Interviewer: The target is a histidine kinase from Bacteroidales, possibly just one domain of it. Its sequence is: MVPFSCRERVQPFCQSDFRAFPANAGQEGTGKPEDKAELALYKAQIDPHFLFNTLNTLYGLVIQKSEKAESAFAQFADMVQYMYTHAKDDTVAVRDEIDYIGHYIDLQSLRLNRHTKVVWECETDDDTLRIPPMLLVTFVENAFKYGASSSKDCTIRIRMEIEEGALRFTTQNGIMKKRHEKEPAVGIENCRARLELLYPGRFTLTAREENSEYELNLTIRLK

The starting binder is a nanobody: QVQLVESGGGSVQAGGSLRLSCAASGNTFEILFAGWFRQAPGKEREGVAALTAEDGSTYYADSVKGRFTVSLDNAKNTVYLQMNSLKPEDTALYYCAAIVLPPSSNSPDNKVKYYWGQGTQVTVSA

Folding the sequences together gives this model.
């Protein structure tokens, strides 16, 4: 029995096996000017849509004199500071990305109704390990973009584990929003290209759609 | 203390144009993000346009895309909204919001600040 087949949407058949990328090439390309210019093309951009919606939500909390307003502003300020000060750094400590993800989830939860549940689980034995900024949050943003619903019960699950220098990151969401043809071709393939430049031969990235559920699995050997 | 001050509102006939400005009063600031919002009577406040200064990305609500352009003049710390081909449905009180970084010589806390303007009225007659 064929153990698995990817559903074809906008790209060729997807398998769990790796493409013809070298497993052991990881020494080439780091630190050179050409690699930094190429990495700039793949850096995650600040999503103005998220900022726009968050500002609107925060304004509403202030007008309503909500007791949540002060903590929501603090979380938002921390997120913006992270984006401004660390988006230009080559790497950040994992704990900074974890904090950013937590703030992102909390702010998104202010906009969600009772139909969307979010589960965030994080276990790490060393949160000082270094990763590129805004790497993991990109997958979180996609899980919310496609997995949130105002009318159907659904759950967005995000799990992160670090053990002995190995990072495992998973997202799982129901497919609650139709995809536009122009969006799927850019999302995961841009992330894969960025990972191949940053972690050649040291990562796996797979995505599956099955039974109206989307599951993304990322592993990275950080050490 | 910093305040965002909107200007450029007014009355115009359908098909006309207006340019809104949003300037920070007081010290020079680095604007990191700026957005324009509007609220018509009896309606919820909605986002109109936004800009991130880091990479110049812009976002527009579908209802204004192609007609409105958001821009930033860093030298003046002023955000603009150019509104063309105005429709009666664009009638609203327009607000700007900005996330700024104060200059280090002015503020030792080095934290970003978040401000909203008081709003400027735009009225579009049929």
């Amino acid at each position: 029995m064929v153990p698995f087949s990817c559903r074809e949407r906008v790209q060729p058949f997807c398998q769990s096996d790796f493409r013809a990328f070298p497993a052991n090439a990881g020494q080439e390309g780091t630190g050179k000017p050409e690699d930094k210019a190429e990495l700039a093309l793949y850096k995650a951009q600040i999503d103005p849509h998220f900022l726009f919606n968050t500002l609107n939500t925060l304004y509403g909390l202030v007008i309503q004199k909500s007791e949540k307003a002060e903590s929501a502003f603090a979380q938002f300020a921390d997120m913006v500071q992270y984006m401004y000060t660390h988006a230009k750094d080559d790497t950040v400590a994992v704990r900074d990305e974890i904090d950013y993800i937590g703030h992102y989830i909390d702010l998104q939860s202010l906009r969600l109704n009772r139909h969307t549940k979010v589960v965030w689980e994080c276990e790490t034995d060393d949160d000082t390990l270094r990763i590129p900024p805004m790497l993991l949050v990109t997958f979180v943003e996609n899980a919310f973009k496609y997995g949130a619903s105002s009318s159907k019960d659904c759950t967005i699950r995000i799990r992160m584990e670090i053990e002995e220098g190995a990072l495992r990151f998973t997202t799982q969401n129901g497919i609650m929003k139709k995809r536009h043809e122009k969006e799927p071709a850019v999302g995961i393939e841009n992330c894969r290209a960025r990972l191949e430049l940053l972690y050649p031969g040291r990562f796996t990235l797979t995505a599956r759609e099955e039974n109206s559920e989307y599951e993304l699995n990322l592993t990275i050997r950080l050490k | 203390q910093v305040q965002l001050v909107e200007s450029g509102g007014g009355s115009v006939q359908a098909g006309g144009s207006l340019r809104l400005s949003c300037a920070a009063s007081g010290n020079t600031f680095e604007i990191l993000f700026a957005g324009w919002f509007r609220q018509a009577p009896g309606k919820e406040r909605e986002g109109v346009a936004a800009l991130t200064a880091e990479d110049g990305s812009t976002y527009y609500a579908d209802s204004v895309k192609g007609r409105f352009t958001v821009s930033l003049d860093n030298a003046k710390n002023t955000v603009y909204l150019q509104m063309n081909s105005l429709k009666p449905e664009d009638t609203a009180l327009y607000y700007c919001a900005a996330i700024v970084l104060p200059p280090s010589s002015n503020s030792p806390d080095n934290k970003v600040k978040y401000y909203w303007g008081q709003g400027t009225q735009v009225t579009v007659s049929a």

Where does it sit?

Designer: On a mostly helical, largely hydrophobic surface, running from target Pro48 through Phe52, Leu55 and Phe73 to Tyr84. Numbering is sequential along each chain, rather than by an antibody scheme. All structures and binding outcomes here are computed predictions, not measurements.

Interviewer: Each step is compared with the working design, the best so far. Take A50G, in CDR2, where binder Ala50 rests against target Phe52. Is predicted binding increased, decreased or unchanged?

Designer: Decreased. Glycine hardly reaches Phe52, so alanine's methyl group probably fills a small but useful space.

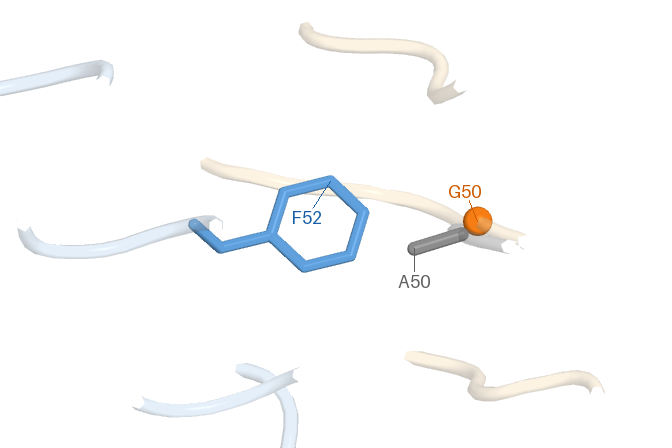
A50G beside target Phe52, with the old binder overlaid on the new pose; the old side chain is gray, the new orange and target residues blue. Only one of the repeated predictions is pictured each time, with dashes for its possible hydrogen bonds; only those that persist from model to model count as bonds in the text.

Interviewer: Now F33I with A50I. Binder Phe33, in CDR1, touches target Pro48, Leu51, Phe52 and Leu55, and Ala50 shares Phe52. Is binding preserved?

Designer: No, it's predicted to be greatly reduced, with no reliable pose. Branched side chains may fit poorly around Phe52, though either swap could be responsible.

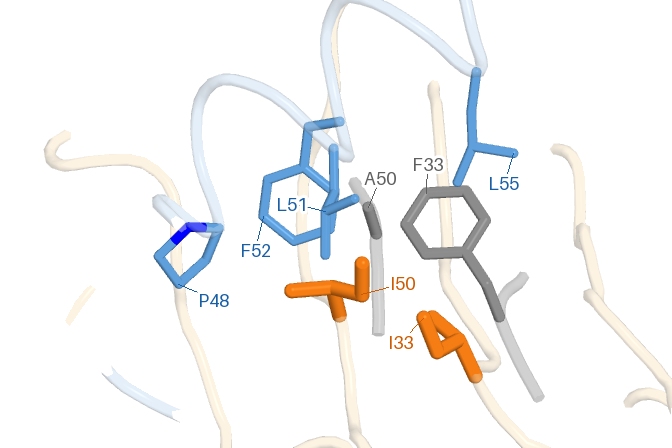
F33I and A50I with target Pro48, Leu51, Phe52 and Leu55.

Interviewer: How do T28N, E30R, D55N and N110F change affinity? Binder Glu30 hydrogen-bonds to and lies against target Tyr84. Binder Asp55 and Asn110 graze target Gln45 and Gln81 respectively, while Thr28 has no steady contact.

Designer: They probably lower it sharply; the model can't place this binder confidently. Arginine can't accept a hydrogen bond as glutamate does, which makes E30R one suspect among the four.

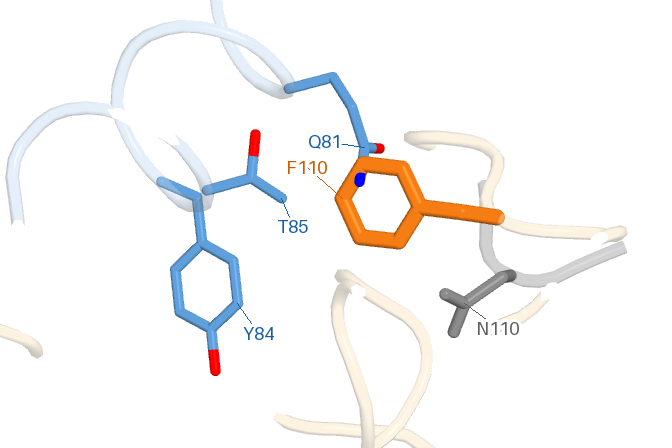
N110F near target Gln81, Tyr84 and Thr85, with the variant overlaid on the earlier pose.

Interviewer: Consider L32P, N110T and Y114K. Binder Leu32 touches target Tyr84, and Asn110 brushes Gln81. Binder Tyr114, in CDR3, contacts target Leu55, Leu58 and Phe73 and hydrogen-bonds to Leu55's backbone. What's the verdict?

Designer: Unfavorable: much weaker predicted binding, and no dependable pose. Lysine would bring charge into a greasy patch, and proline could distort CDR1, but their effects can't be separated.

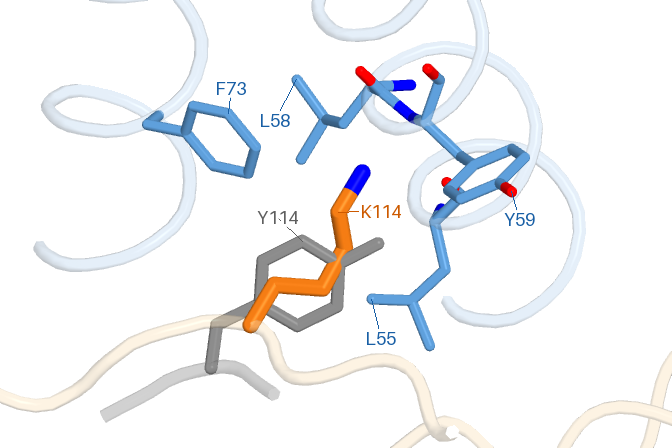
Y114K with target Leu55, Leu58, Tyr59 and Phe73, the variant overlaid on the earlier pose.

Interviewer: What about F33Y with Y59P? Binder Phe33 covers the patch around target Leu51, and binder Tyr59, in CDR2, touches target Pro48, His49 and Phe52. Is the effect positive, negative or null?

Designer: Strongly negative, in the prediction, with no convincing complex. The added hydroxyl may be buried without a partner, or proline may disrupt the strand that carries it.

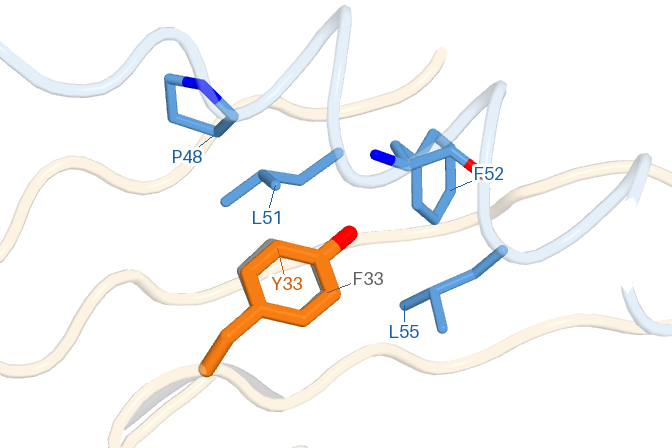
F33Y with target Pro48, Leu51, Phe52 and Leu55, the variant overlaid on the earlier pose.

Interviewer: Briefly, what does A50K do, replacing the binder alanine against target Phe52?

Designer: It badly erodes predicted binding, leaving the placement uncertain. Lysine is probably too long and too charged for this space. Given the glycine result, the position seems to want something small and nonpolar.

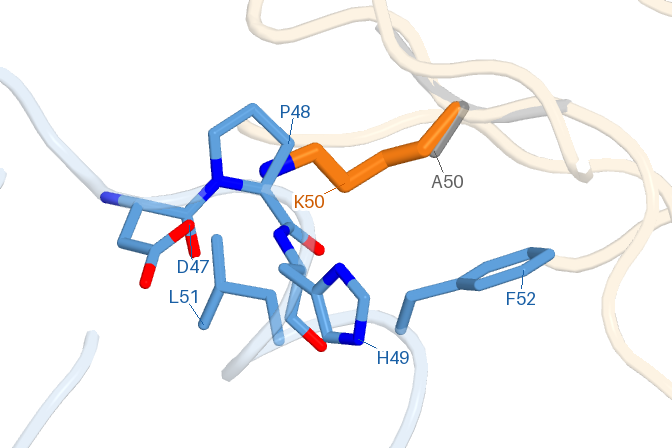
A50K with target Asp47, Pro48, His49, Leu51 and Phe52, the variant overlaid on the earlier pose.

Interviewer: Classify F33P, D55E, L101V and Y114F. Binder Phe33 and Tyr114 both meet target Leu55, binder Asp55 skims Gln45, and Leu101, in CDR3, touches target Tyr84.

Designer: Predicted binding is greatly decreased, and no trustworthy pose emerges. Proline would give up Phe33's broad hydrophobic surface, but no swap is tested alone here.

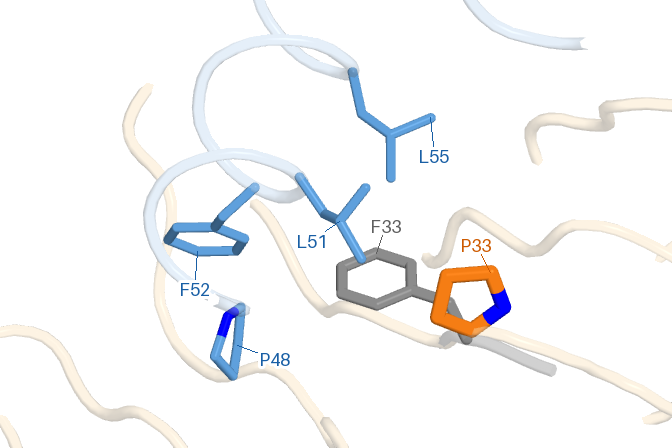
F33P with target Pro48, Leu51, Phe52 and Leu55, the variant overlaid on the earlier pose.

Interviewer: Does binding survive F33P, I99T and Y114V? These replace both binder rings beside target Leu55, plus CDR3's Ile99, which touches target Phe76 and Val80.

Designer: No, it's expected to fall steeply, with no credible pose. Together they probably strip too much nonpolar surface from the interface.

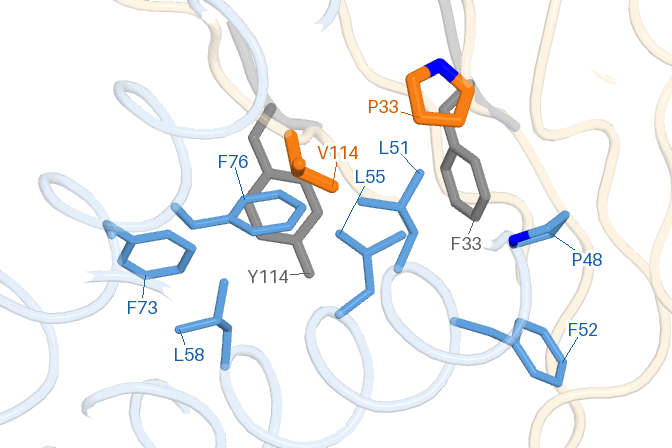
Y114V and F33P with target Pro48, Leu51, Phe52, Leu55, Leu58, Phe73 and Phe76, the variant overlaid on the earlier pose.

Interviewer: How does Y114W alone change affinity? The binder's tyrosine sits against target Leu55, Leu58 and Phe73.

Designer: It probably lowers it a great deal; the model finds no secure placement. Tryptophan is aromatic too, but its double ring may be too bulky between these helices.

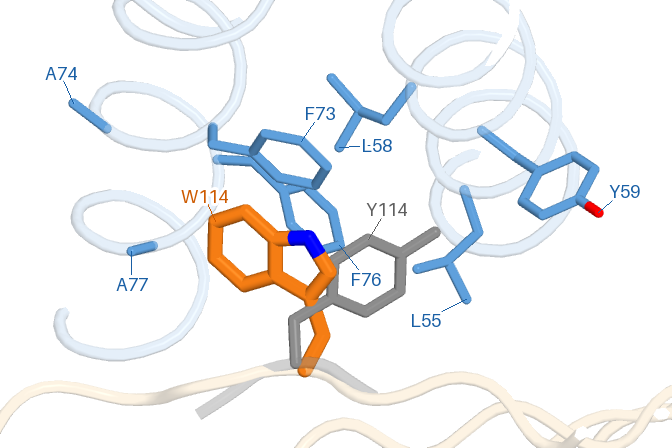
Y114W with target Leu55, Leu58, Tyr59, Phe73, Ala74, Phe76 and Ala77, the variant overlaid on the earlier pose.

Interviewer: What's the verdict on F33W, Y59L, N110H and Y114F? Binder Phe33 and Tyr59 share target Pro48 and Phe52, Asn110 brushes Gln81, and Tyr114 touches Leu55, Leu58 and Phe73.

Designer: Unfavorable: weaker predicted binding, in a shifted pose. Binder Trp33 keeps only target Leu51 and Leu55, Leu59 only Pro48, and Phe114 Leu55 and Phe73. His110 still brushes Gln81. Binder Glu30 loses target Tyr84, and Thr52 loses Ile46. The thinner coverage, notably of target Phe52, may explain the drop.

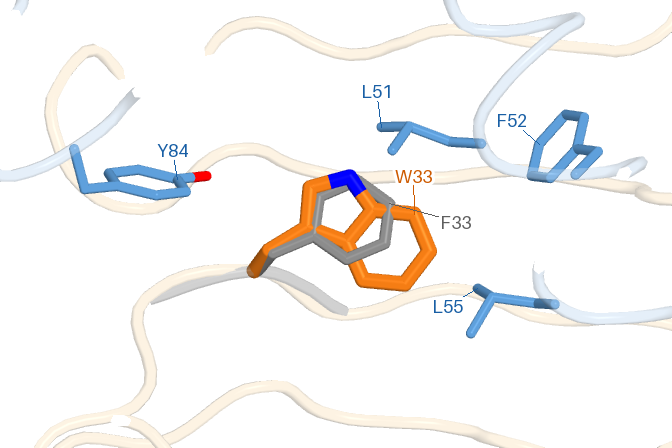
F33W with target Leu51, Phe52, Leu55 and Tyr84, the old binder overlaid on the new pose.

Interviewer: Take Y114F by itself, removing the binder hydroxyl at target Leu55's backbone, beside Leu58 and Phe73. Positive, negative or null?

Designer: Positive, by the prediction, so it enters the working design. The ring now lies against target Phe73, Phe76 and Ala77. Without the hydrogen bond, it may be free to settle into better nonpolar packing. The earlier losses involving Y114F therefore probably arise from the accompanying swaps.

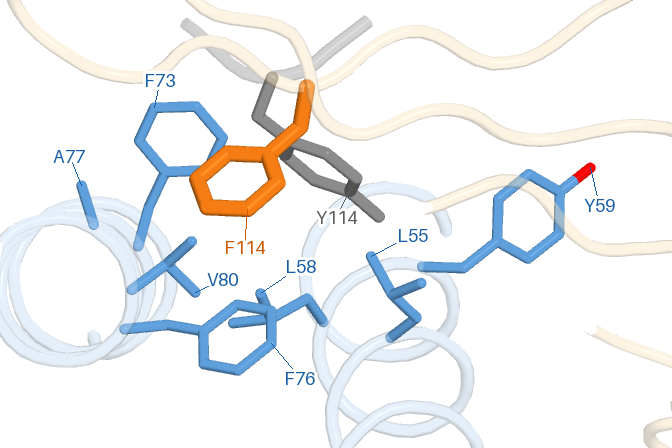
Y114F with target Leu55, Leu58, Tyr59, Phe73, Phe76, Ala77 and Val80.

Interviewer: What do F33L and K113D do? Binder Phe33 now touches target Leu51, Phe52 and Leu55; Lys113, in CDR3, has no steady contact.

Designer: They boost predicted binding, and both are kept. Leu33 touches target Pro48, Leu51 and Phe52, while Asp113 stays out of contact. Binder Ala97 gains target Phe52 and Phe114 gains Leu55, but binder Tyr59 loses Phe52, Ile99 loses Val80 and Trp116 loses Leu55. These trades don't clearly explain the gain.

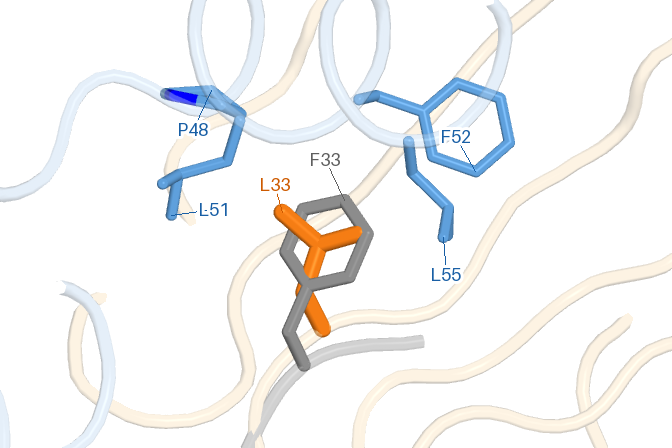
F33L with target Pro48, Leu51, Phe52 and Leu55.

Interviewer: Classify L32Y, T52A, Y59F and F114V. Binder Leu32 touches target Tyr84, Thr52 meets Ile46 and Pro48, and Tyr59 meets Pro48 and His49. Phe114 contacts Leu55, Phe73, Phe76 and Ala77.

Designer: Predicted binding is sharply decreased, with no reliable pose. Valine may leave the space around target Phe73 underfilled, although the other swaps could contribute.

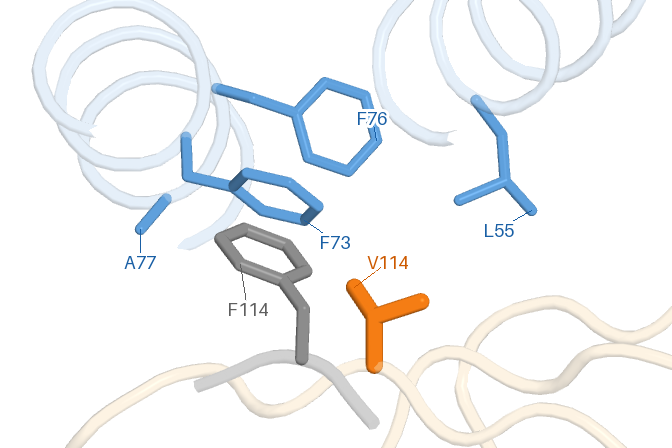
F114V with target Leu55, Phe73, Phe76 and Ala77.

Interviewer: Is binding preserved with Y59I, L101I and P102I? Binder Tyr59 touches target Pro48 and His49, Leu101 touches Tyr84, and Pro102 has no lasting partner.

Designer: Preserved and improved, the model says, so all three carry forward. Ile59 and Ile101 keep their partners, and Ile102 has none. The pose shifts: binder Phe114 gains target Leu58, and framework Trp116 gains Leu55 and Leu58, while Val112 loses a backbone hydrogen bond to Gln81. Better hydrophobic packing may outweigh that loss.

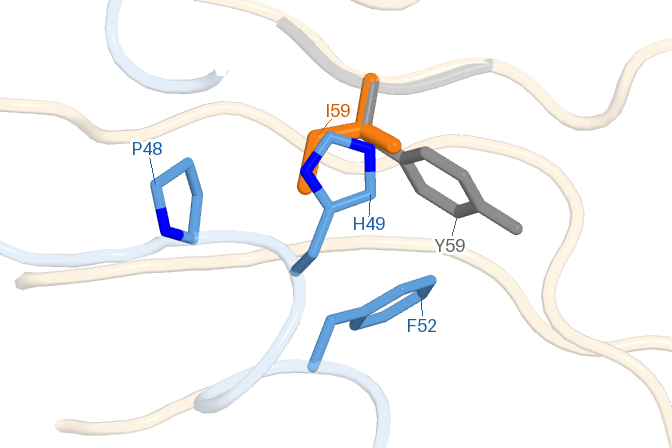
Y59I with target Pro48, His49 and Phe52, the old binder overlaid on the new pose.

Interviewer: How do E54D, S57T and V112I change affinity? Binder Glu54 and Ser57, in CDR2, currently lack steady contacts. Val112, in CDR3, touches target Ala77, Val80 and Gln81.

Designer: They probably leave it about unchanged, and the working design stands. Asp54 makes no steady contact, Thr57 grazes target Pro48, and Ile112 keeps Val80 and Gln81 but not Ala77. These conservative swaps seem to change little overall.

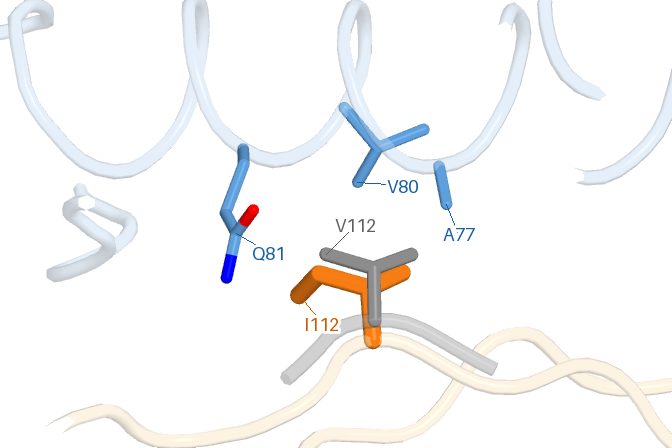
V112I with target Ala77, Val80 and Gln81.

Interviewer: Your verdict on T52W, E54Q and I59Q? Binder Thr52 touches target Pro48, Glu54 has no regular partner, and Ile59 touches Pro48 and His49.

Designer: Unfavorable: much weaker predicted binding. The pose moves, and Trp52 reaches target Leu51 and Met83 instead of Pro48. Gln54 stays free, while Gln59 keeps its partners and hydrogen-bonds to His49. Binder Ile99 regains Val80, but Leu33 loses Pro48 and Phe114 loses Leu58. Tryptophan's bulk or glutamine's polarity may unsettle the packing around Pro48.

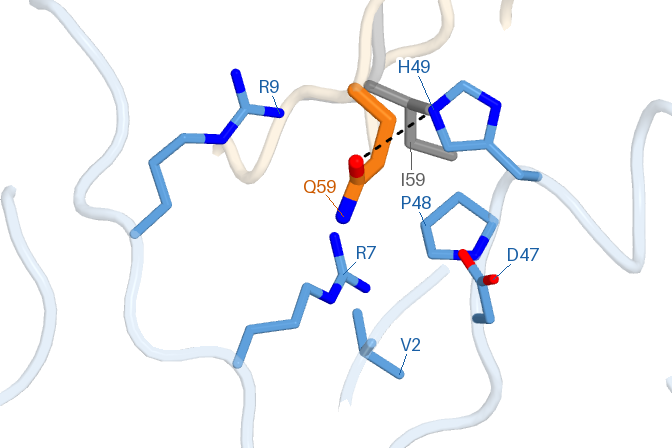
I59Q with target Val2, Arg7, Arg9, Asp47, Pro48 and His49, the old binder overlaid on the new pose.

Interviewer: Consider L33F, T52Y, E54S and S107P. Binder Leu33 touches target Pro48 and Leu51, and Thr52 touches Pro48. Glu54 and CDR3's Ser107 have no steady contacts. Positive, negative or null?

Designer: Positive, as predicted, and all are kept. The restored Phe33 spans target Pro48, Leu51, Phe52 and Leu55. Binder Tyr52 contacts Gln45, Pro48, Leu51 and Met83, and hydrogen-bonds to Ile46's backbone. Ser54 grazes Gln45, and Pro107 grazes Gln81. Binder Ile59 gains target Phe52 and Ile99 gains Leu51, though Arg45 loses packing against Asn56. Tyrosine plausibly supplies both reach and a well-placed hydroxyl, but no swap can take sole credit.

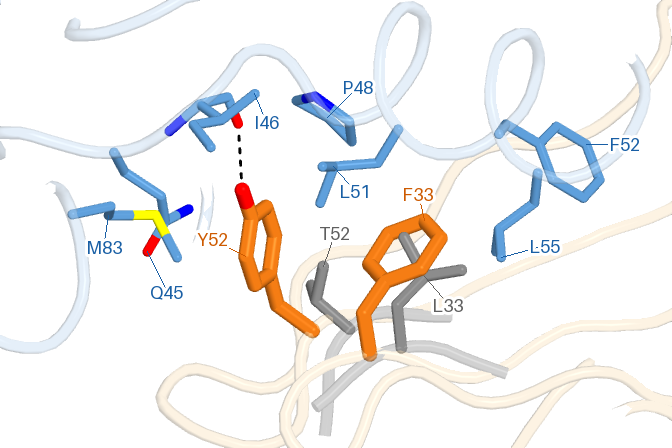
L33F and T52Y with target Gln45, Ile46, Pro48, Leu51, Phe52, Leu55 and Met83.

Interviewer: Which design is best overall?

Designer: That one, with a confident modelled interface and far better predicted binding than the start. It carries T52Y, E54S, Y59I, L101I, P102I, S107P, K113D and Y114F: QVQLVESGGGSVQAGGSLRLSCAASGNTFEILFAGWFRQAPGKEREGVAALYASDGSTIYADSVKGRFTVSLDNAKNTVYLQMNSLKPEDTALYYCAAIVIIPSSNPPDNKVDFYWGQGTQVTVSA

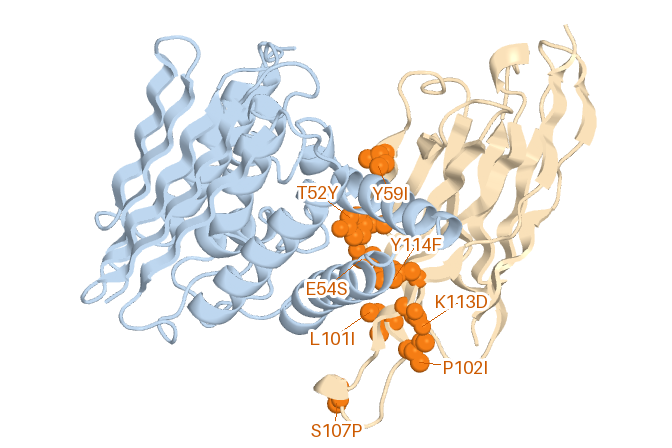
The final complex, with the target pale blue, the binder pale orange and side chains that differ from the start as orange spheres.

Interviewer: So what does this target want?

Designer: The predictions favor closely fitted hydrophobic side chains. Around target Pro48, Leu51 and Phe52, that means phenylalanine or leucine at binder position 33, alanine at 50 and isoleucine at 59, with Tyr52 reaching the target's loop. Across target Leu55, Phe73, Phe76 and Val80, it means binder Ile99, Val112 and Phe114. The framework contributes too, with Phe37 on target Phe52 and Trp116 on Leu55, Leu58, Tyr59 and Phe73.

Polar contacts complete the final model: binder Glu30 and Arg45 hydrogen-bond to target Tyr84 and Asn56 respectively, and binder Asp55 forms a salt bridge with target Lys43.

The clearest things to avoid are glycine or lysine at binder position 50 and tryptophan at 114. Proline at 32, 33 or 59, and valine or lysine at 114, also fare poorly, though only in combinations. A hydrogen bond alone guarantees little here: at 114, the predictions prefer the ring without one.